Engineer: The target is a ubiquitin-like protease family profile domain-containing protein from Sipha flava, possibly just one domain of it: MSFLPNRPLTSEDIINNVVKLKIRHFRGVFSRDSLPKKPLKIECAILNLDSFYGNGTHWVCYYRFKNKVIYFDSFGNLPPPIEVQKYFKGNNIIYNCSNFQKYNFYNCGHLCLEFLQRMNQ

The starting binder is a nanobody: QVQLVESGGGLVQAGGSLRLSCTASGRTSSLYAVAWFRQAPGKERDRVSAIRFDDDLKWYHDSVKGRFTISRDNAKNTVYLQMNSLKPEDTAVYYCAASDSGGFYLEEDYQYWGQGTQVTVSS

Predicted complex (target, then binder):
């Protein structure tokens, strides 16, 4: 069972819960401008996009399998940031249109962990 | 296909030292990380130390911090575990494991395993 705190998650919270939830292929926690040099054939990660609506930190995530990338943003209907697009150039990037997070909540990290756990199944 | 061969295990007195080696052969260019695991009789297998190749991030279990050091020699395709100040509770079979995917944090992320080398620490 995950012991997620009722607050915005830190990088340490995310990594601890990646282990508890057994999220495979997890490469790390990055900011939008600190992605690795190049993608691996299979990887997933959670990214910090800085403050979006005044809550400080907004977490998004991706899952890559071969040449397909699924990008998840709990706010929905937002394309990946340019840094993610450049990192995955030549890949087909799919992103969600549905909104999963209400405007006054800060559970984006929690939703990213849930998403990655589902993608591992 | 990747093959891993451990060496350097043995019997040592408490307070002594050993250096384990893990040499990789085959399609090693795709390897992302190497970890050392250990398993004592009747216990679950634990990750002892790991090294991630893209940024040389090193990880140590709390029970070995300050006593064990992981390092690698890229020219020899070899990862080392220097074990100092050994205690009887370090007695276990030590396994080298490697990952060729983006995973680093879970035992399930490691696809290639050596046969293990016995380390026995007497009091």
């Amino acid at each position: 069972m995950s012991f997620l705190p009722n607050r915005p998650l830190t990088s340490e919270d995310i990594i601890n819960n990646v282990v508890k939830l057994k999220i495979r292929h997890f490469r790390g926690v990055f900011s939008r401008d600190s992605l690795p040099k190049k993608p691996l054939k299979i990887e997933c990660a959670i990214l910090n996009l800085d403050s979006f609506y005044g809550n400080g930190t907004h977490w998004v995530c991706y899952y890559r399998f071969k040449n397909k990338v699924i990008y998840f943003d709990s706010f929905g209907n937002l394309p990946p940031p340019i840094e993610v697009q450049k990192y995955f150039k030549g890949n087909n990037i799919i992103y969600n249109c549905s909104n999963f997070q209400k405007y006054n909540f800060y559970n984006c990290g929690h939703l990213c962990l849930e998403f990655l756990q589902r993608m591992n199944q | 296909q990747v093959q891993l061969v451990e060496s350097g295990g043995g019997l040592v007195q408490a307070g002594g030292s050993l250096r384990l080696s893990c040499t990789a052969s085959g399609r090693t260019s795709s390897l992302y990380a190497v970890a050392w695991f250990r398993q004592a009789p009747g216990k679950e297998r634990d990750r002892v130390s790991a090294i991630r190749f893209d940024d040389d991030l090193k990880w140590y279990h709390d029970s070995v911090k300050g006593r064990f050091t992981i390092s690698r020699d890229n020219a020899k395709n070899t990862v080392y575990l220097q074990m100092n100040s050994l205690k009887p509770e370090d007695t276990a079979v030590y396994y080298c494991a490697a990952s060729d995917s983006g995973g680093f944090y879970l035992e399930e992320d490691y696809q290639y395993w050596g046969q293990g080398t016995q380390v026995t620490v007497s009091s």

Where do they meet?

Analyst: The structures and binding changes here are all computational predictions, and none is an observation. Numbering runs sequentially along each chain, without an antibody scheme.

The site mixes hydrophobic and basic side chains around the target loop from Lys22 to Gly28. In the binder's CDR3, Tyr105 rests on target Ile15 and Phe26, and Leu106 on Val19, Lys22, Ile23 and Arg24. Binder Ser101 and Asp109 hydrogen bond to His25, and Glu108 forms a salt bridge with Lys22. From CDR2, Arg52 bonds to the backbone of target Arg27 while Asp54 pairs with its charge. In CDR1, Tyr32 lies against target Leu40.

Engineer: What happens with binder glycine 102 to tryptophan and glutamate 108 to methionine?

Analyst: The pair is predicted to be severely damaging. Gly102 sits close to target His25, Phe26 and Arg27, where an indole may not fit, and methionine cannot keep the salt bridge to Lys22. The mutant has no reliable placement, so both explanations are inferences.

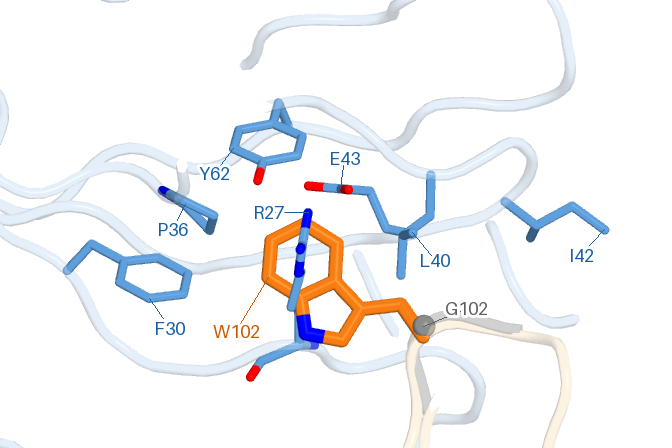
Glycine 102 to tryptophan is overlaid on the earlier pose, with the old residue gray, the new one orange and target residues, including Arg27, Leu40 and Ile42, blue. Only one of the repeated predictions is pictured each time, with dashes for its possible hydrogen bonds; the discussion ignores those that don't recur across predictions.

Engineer: And tyrosine 105 to arginine, with glutamate 108 to methionine?

Analyst: The modelled interaction gets much weaker, and the binding geometry is uncertain. Arginine would bring charge to hydrophobic target Ile15 and Phe26, while the Lys22 pairing is again removed. The starting design remains the baseline.

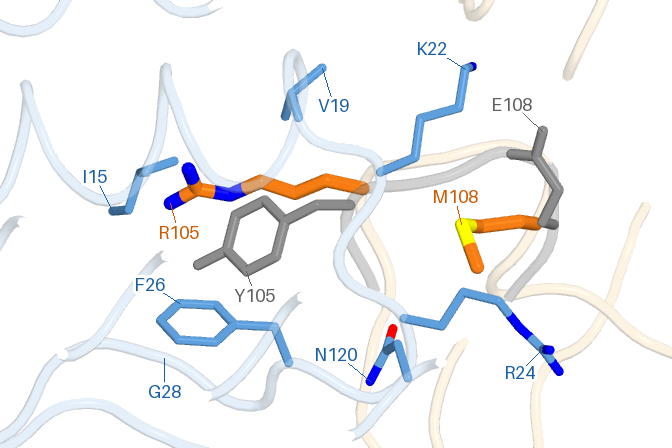
Tyrosine 105 to arginine and glutamate 108 to methionine are overlaid on the earlier pose near target Ile15, Lys22 and Phe26.

Engineer: What about tyrosine 32 to aspartate and leucine 106 to isoleucine?

Analyst: This mutant outperforms in silico and becomes the baseline. The contacts don't explain why. Asp32 gives up target Leu40, Ile106 keeps Val19, Lys22 and Arg24 but loses Ile23, and binder Arg52 now lies near the like charge of target Arg27.

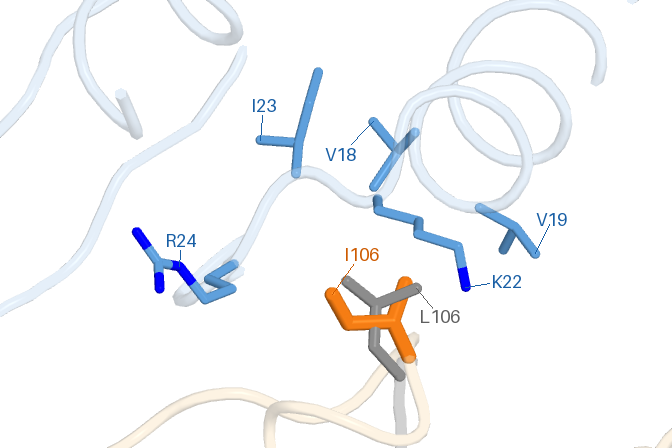
Leucine 106 to isoleucine is shown beside target Val19, Lys22, Ile23 and Arg24.

Engineer: How does glycine 102 to histidine fare with isoleucine 106 to threonine?

Analyst: It is predicted to be deleterious. His102 gains packing against target Leu40, but neighboring binder Ser101 loses its backbone hydrogen bond to His25. Thr106 trades target Val19 and Arg24 for Val18 and Ile23, and its smaller, polar side chain may suit that greasy patch less well.

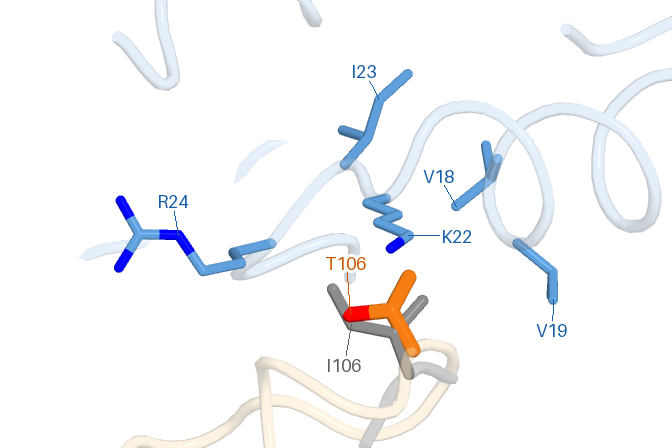
Isoleucine 106 to threonine is shown with target Val18, Val19, Lys22 and Ile23.

Engineer: Suppose we combine aspartate 32 to tyrosine, serine 101 to tyrosine, isoleucine 106 to threonine and aspartate 109 to glutamate.

Analyst: That underperforms the baseline in silico. Tyr32 recovers target Leu40, and Glu109 keeps the bond to the His25 backbone while reaching Arg24. However, Tyr101 leans on His25 without serine's hydrogen bond, and Thr106 retains only Lys22. Those losses may outweigh the added packing.

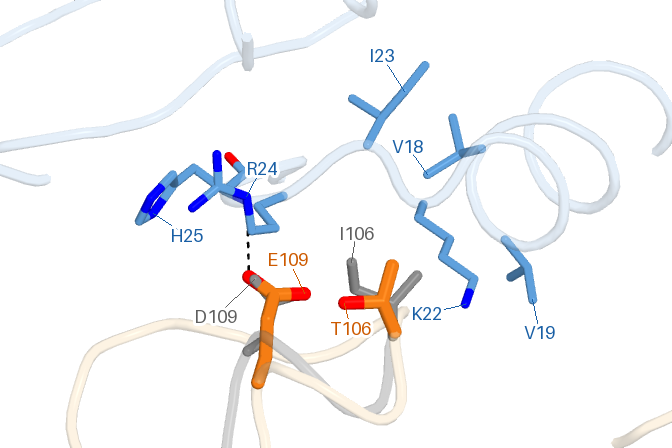
Isoleucine 106 to threonine and aspartate 109 to glutamate appear with target Lys22, Arg24 and His25.

Engineer: Within CDR3, what about serine 101 to aspartate, glycine 102 to leucine, glycine 103 to tyrosine and isoleucine 106 to proline?

Analyst: Predicted binding is far weaker, with no dependable arrangement of the complex. Both glycines skim the target loop in the baseline, so larger residues could crowd it. Proline also restricts the backbone, which may reshape CDR3.

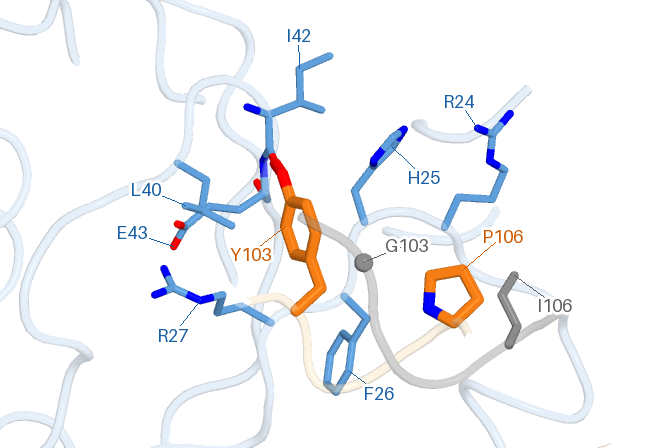
Glycine 103 to tyrosine and isoleucine 106 to proline are shown with target Arg24, His25, Phe26 and Arg27.

Engineer: Take arginine 52 to tyrosine, aspartate 54 to glutamine, serine 101 to methionine and phenylalanine 104 to leucine.

Analyst: The modelled interaction gets weaker. Tyr52 lies against target Arg27 and Leu40, and Gln54 against Lys38, replacing a hydrogen bond and a salt bridge to Arg27. Met101 preserves the backbone bond to His25. Binder Asp55 picks up a salt bridge to Arg27 and Leu104 a backbone bond to Phe26, but these apparently don't compensate.

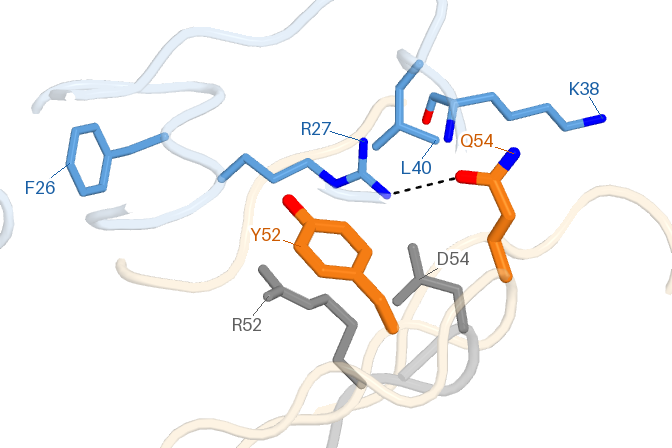
Arginine 52 to tyrosine and aspartate 54 to glutamine appear beside target Arg27, Lys38 and Leu40.

Engineer: And arginine 52 to isoleucine, aspartate 54 to alanine, glycine 102 to lysine and tyrosine 105 to phenylalanine?

Analyst: Together they are predicted to be highly deleterious, and the binder cannot be placed with confidence. Both CDR2 side chains that engage target Arg27 are gone, and Lys102 would add positive charge near it. The effect of removing the Tyr105 hydroxyl can't be separated out.

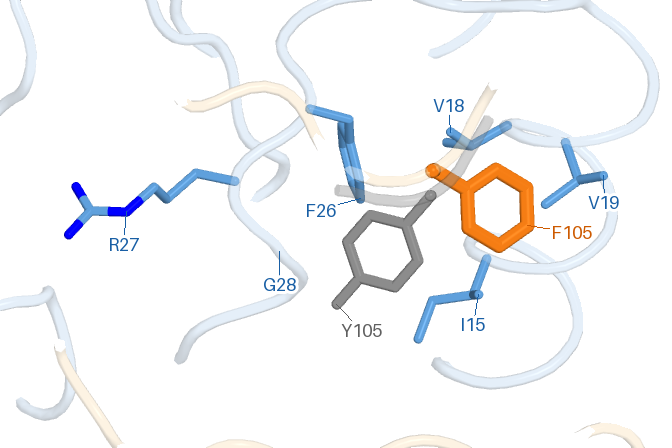
Tyrosine 105 to phenylalanine is overlaid on the earlier pose near target Ile15, Phe26 and Gly28.

Engineer: What does phenylalanine 104 to arginine do alongside aspartate 109 to asparagine?

Analyst: It underperforms badly in silico, leaving no trustworthy geometry. In the baseline, Phe104 grazes target Phe26 and Asp109 bonds to the His25 backbone. Both swaps make CDR3 more positive, plausibly a poor match for target Arg24 and Arg27.

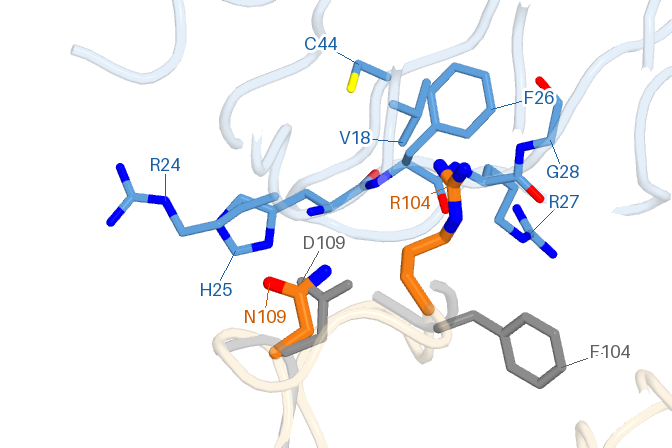
Phenylalanine 104 to arginine and aspartate 109 to asparagine are overlaid on the earlier pose near target Arg24, His25 and Phe26.

Engineer: How about phenylalanine 53 to leucine and phenylalanine 104 to tyrosine?

Analyst: They are predicted to be neutral, so the baseline stays. Neither residue at CDR2 position 53 makes a lasting target contact, and Tyr104 brushes target Phe26 much as phenylalanine does. Binder Arg52 is no longer close to Arg27's charge, without evident benefit.

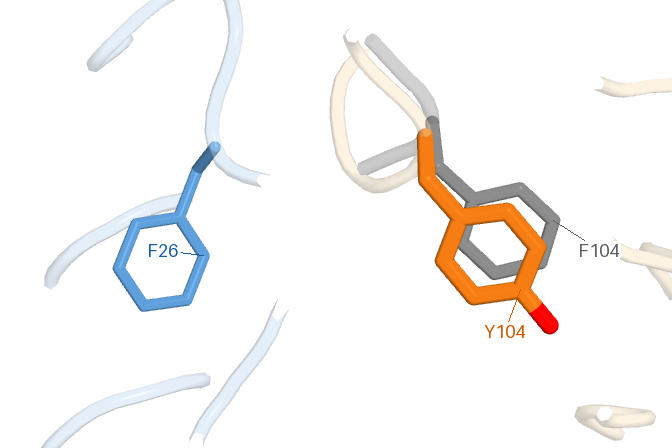
Phenylalanine 104 to tyrosine is shown beside target Phe26.

Engineer: Consider serine 101 to tyrosine, isoleucine 106 to threonine, glutamate 108 to glycine and aspartate 109 to glutamine.

Analyst: The modelled interaction weakens sharply, and its orientation is unresolved. Gly108 cannot reproduce glutamate's salt bridge to target Lys22 or its packing against Arg24. Removing two acids beside a basic loop, while making position 106 less hydrophobic, probably loosens CDR3.

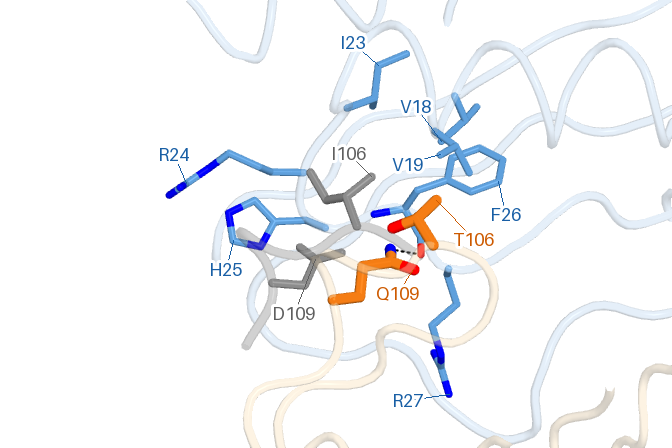
Isoleucine 106 to threonine and aspartate 109 to glutamine appear with target Val19, Arg24 and His25.

Engineer: What of aspartate 32 to glutamate, aspartate 54 to methionine, lysine 58 to threonine and serine 101 to glutamate?

Analyst: This set is predicted to be advantageous, and all four swaps enter the baseline. The longer Glu32 reaches target Arg27 for a salt bridge and rests on Leu40. Met54 gives up aspartate's pairing with Arg27 and covers hydrophobic Phe30 and Pro36. Glu101 makes only glancing contact, but adjacent Gly102 now forms backbone-to-backbone hydrogen bonds with target Arg27 and Ile42. CDR2 position 58 has no stable contact either way. The shared gain may come from adding packing and backbone bonds while Arg27 keeps an acidic partner.

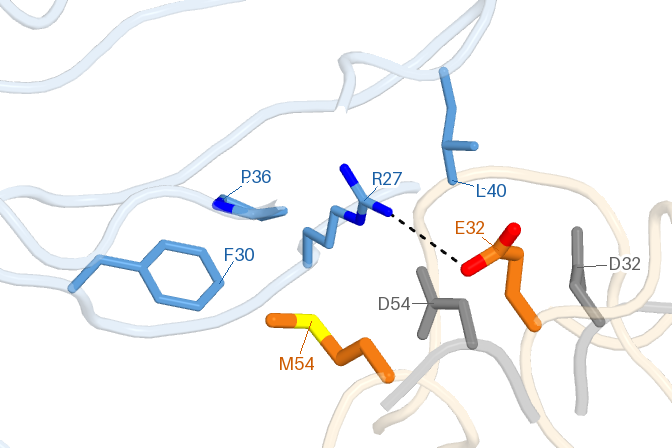
Aspartate 54 to methionine and aspartate 32 to glutamate are shown with target Arg27, Phe30, Pro36 and Leu40.

Engineer: From there, methionine 54 to glycine and isoleucine 106 to proline?

Analyst: That mutant is predicted to be very damaging. Gly54 abandons target Phe30 and Pro36, and Pro106 touches Lys22 and Ile23 but loses Val19 and Arg24. Binder Gly102 also loses its backbone bonds, suggesting a wider disturbance that new packing by binder Tyr105 and Glu108 doesn't offset.

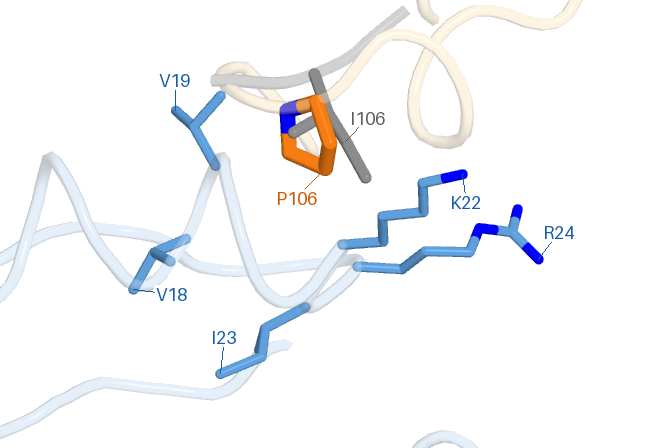
Isoleucine 106 to proline appears beside target Val19, Lys22, Ile23 and Arg24.

Engineer: And glycine 102 to tryptophan with tyrosine 105 to glutamine?

Analyst: It falls far below the baseline in silico, with no convincing docked arrangement. Tryptophan probably prevents the close backbone approach to target Arg27 and Ile42, while glutamine removes the ring covering Ile15, Phe26 and Gly28.

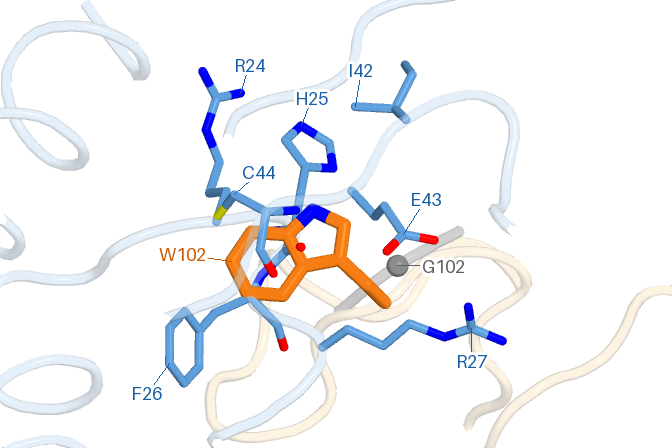
Glycine 102 to tryptophan is overlaid on the earlier pose near target His25, Arg27 and Ile42.

Engineer: What about phenylalanine 104 to tryptophan and isoleucine 106 to leucine?

Analyst: The modelled interaction gets stronger, and both swaps are kept. Where Phe104 only brushes target Phe26, Trp104 hydrogen bonds to the Arg27 backbone, possibly through its indole NH. Leu106, the original residue, regains target Ile23, although binder Tyr105 loses Gly28. Either swap or both could account for the gain.

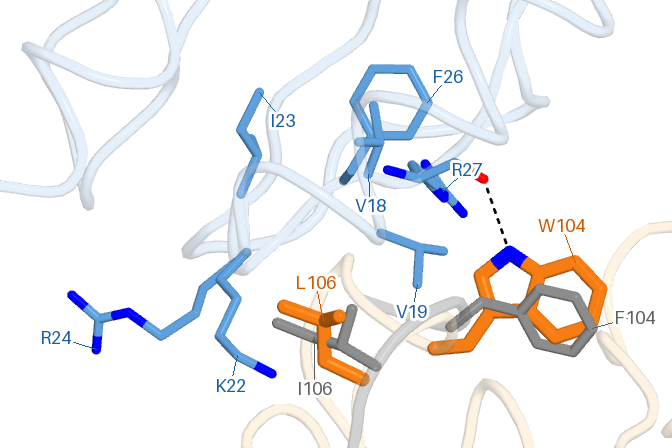
Isoleucine 106 to leucine and phenylalanine 104 to tryptophan are shown with target Val19, Ile23, Phe26 and Arg27.

Engineer: Which design comes out best overall?

Analyst: That one, which differs from the start by Glu32, Met54, Thr58, Glu101 and Trp104. It far outperforms the start in silico, though its predicted interface is only moderately confident. Its sequence is: QVQLVESGGGLVQAGGSLRLSCTASGRTSSLEAVAWFRQAPGKERDRVSAIRFMDDLTWYHDSVKGRFTISRDNAKNTVYLQMNSLKPEDTAVYYCAASDEGGWYLEEDYQYWGQGTQVTVSS

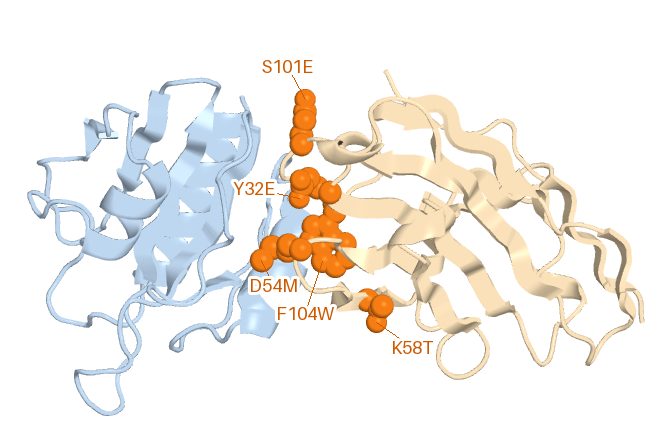
The whole final complex shows the target in pale blue and the binder in pale orange, with side chains that differ from the start as orange spheres.

Engineer: So what does this target want from a binder?

Analyst: The predictions favor surrounding target Arg27, with an acid such as binder Glu32 for its charge and hydrogen bonds from Arg52, Gly102 and Trp104 for its backbone. They also favor hydrophobic cover nearby: methionine at binder 54 against target Phe30 and Pro36, tyrosine at 105 against Ile15 and Phe26, and leucine or isoleucine at 106 against Val19, Lys22 and Arg24. The binder's acids Glu108 and Asp109 complete the interface at target Arg24 and His25.

They disfavor mutants that enlarge binder Gly102, put threonine or proline at 106, replace Tyr105, or strip negative charge from 108 and 109. Each of those swaps comes with others, so these are patterns across mutants, and the cost of any single swap remains uncertain.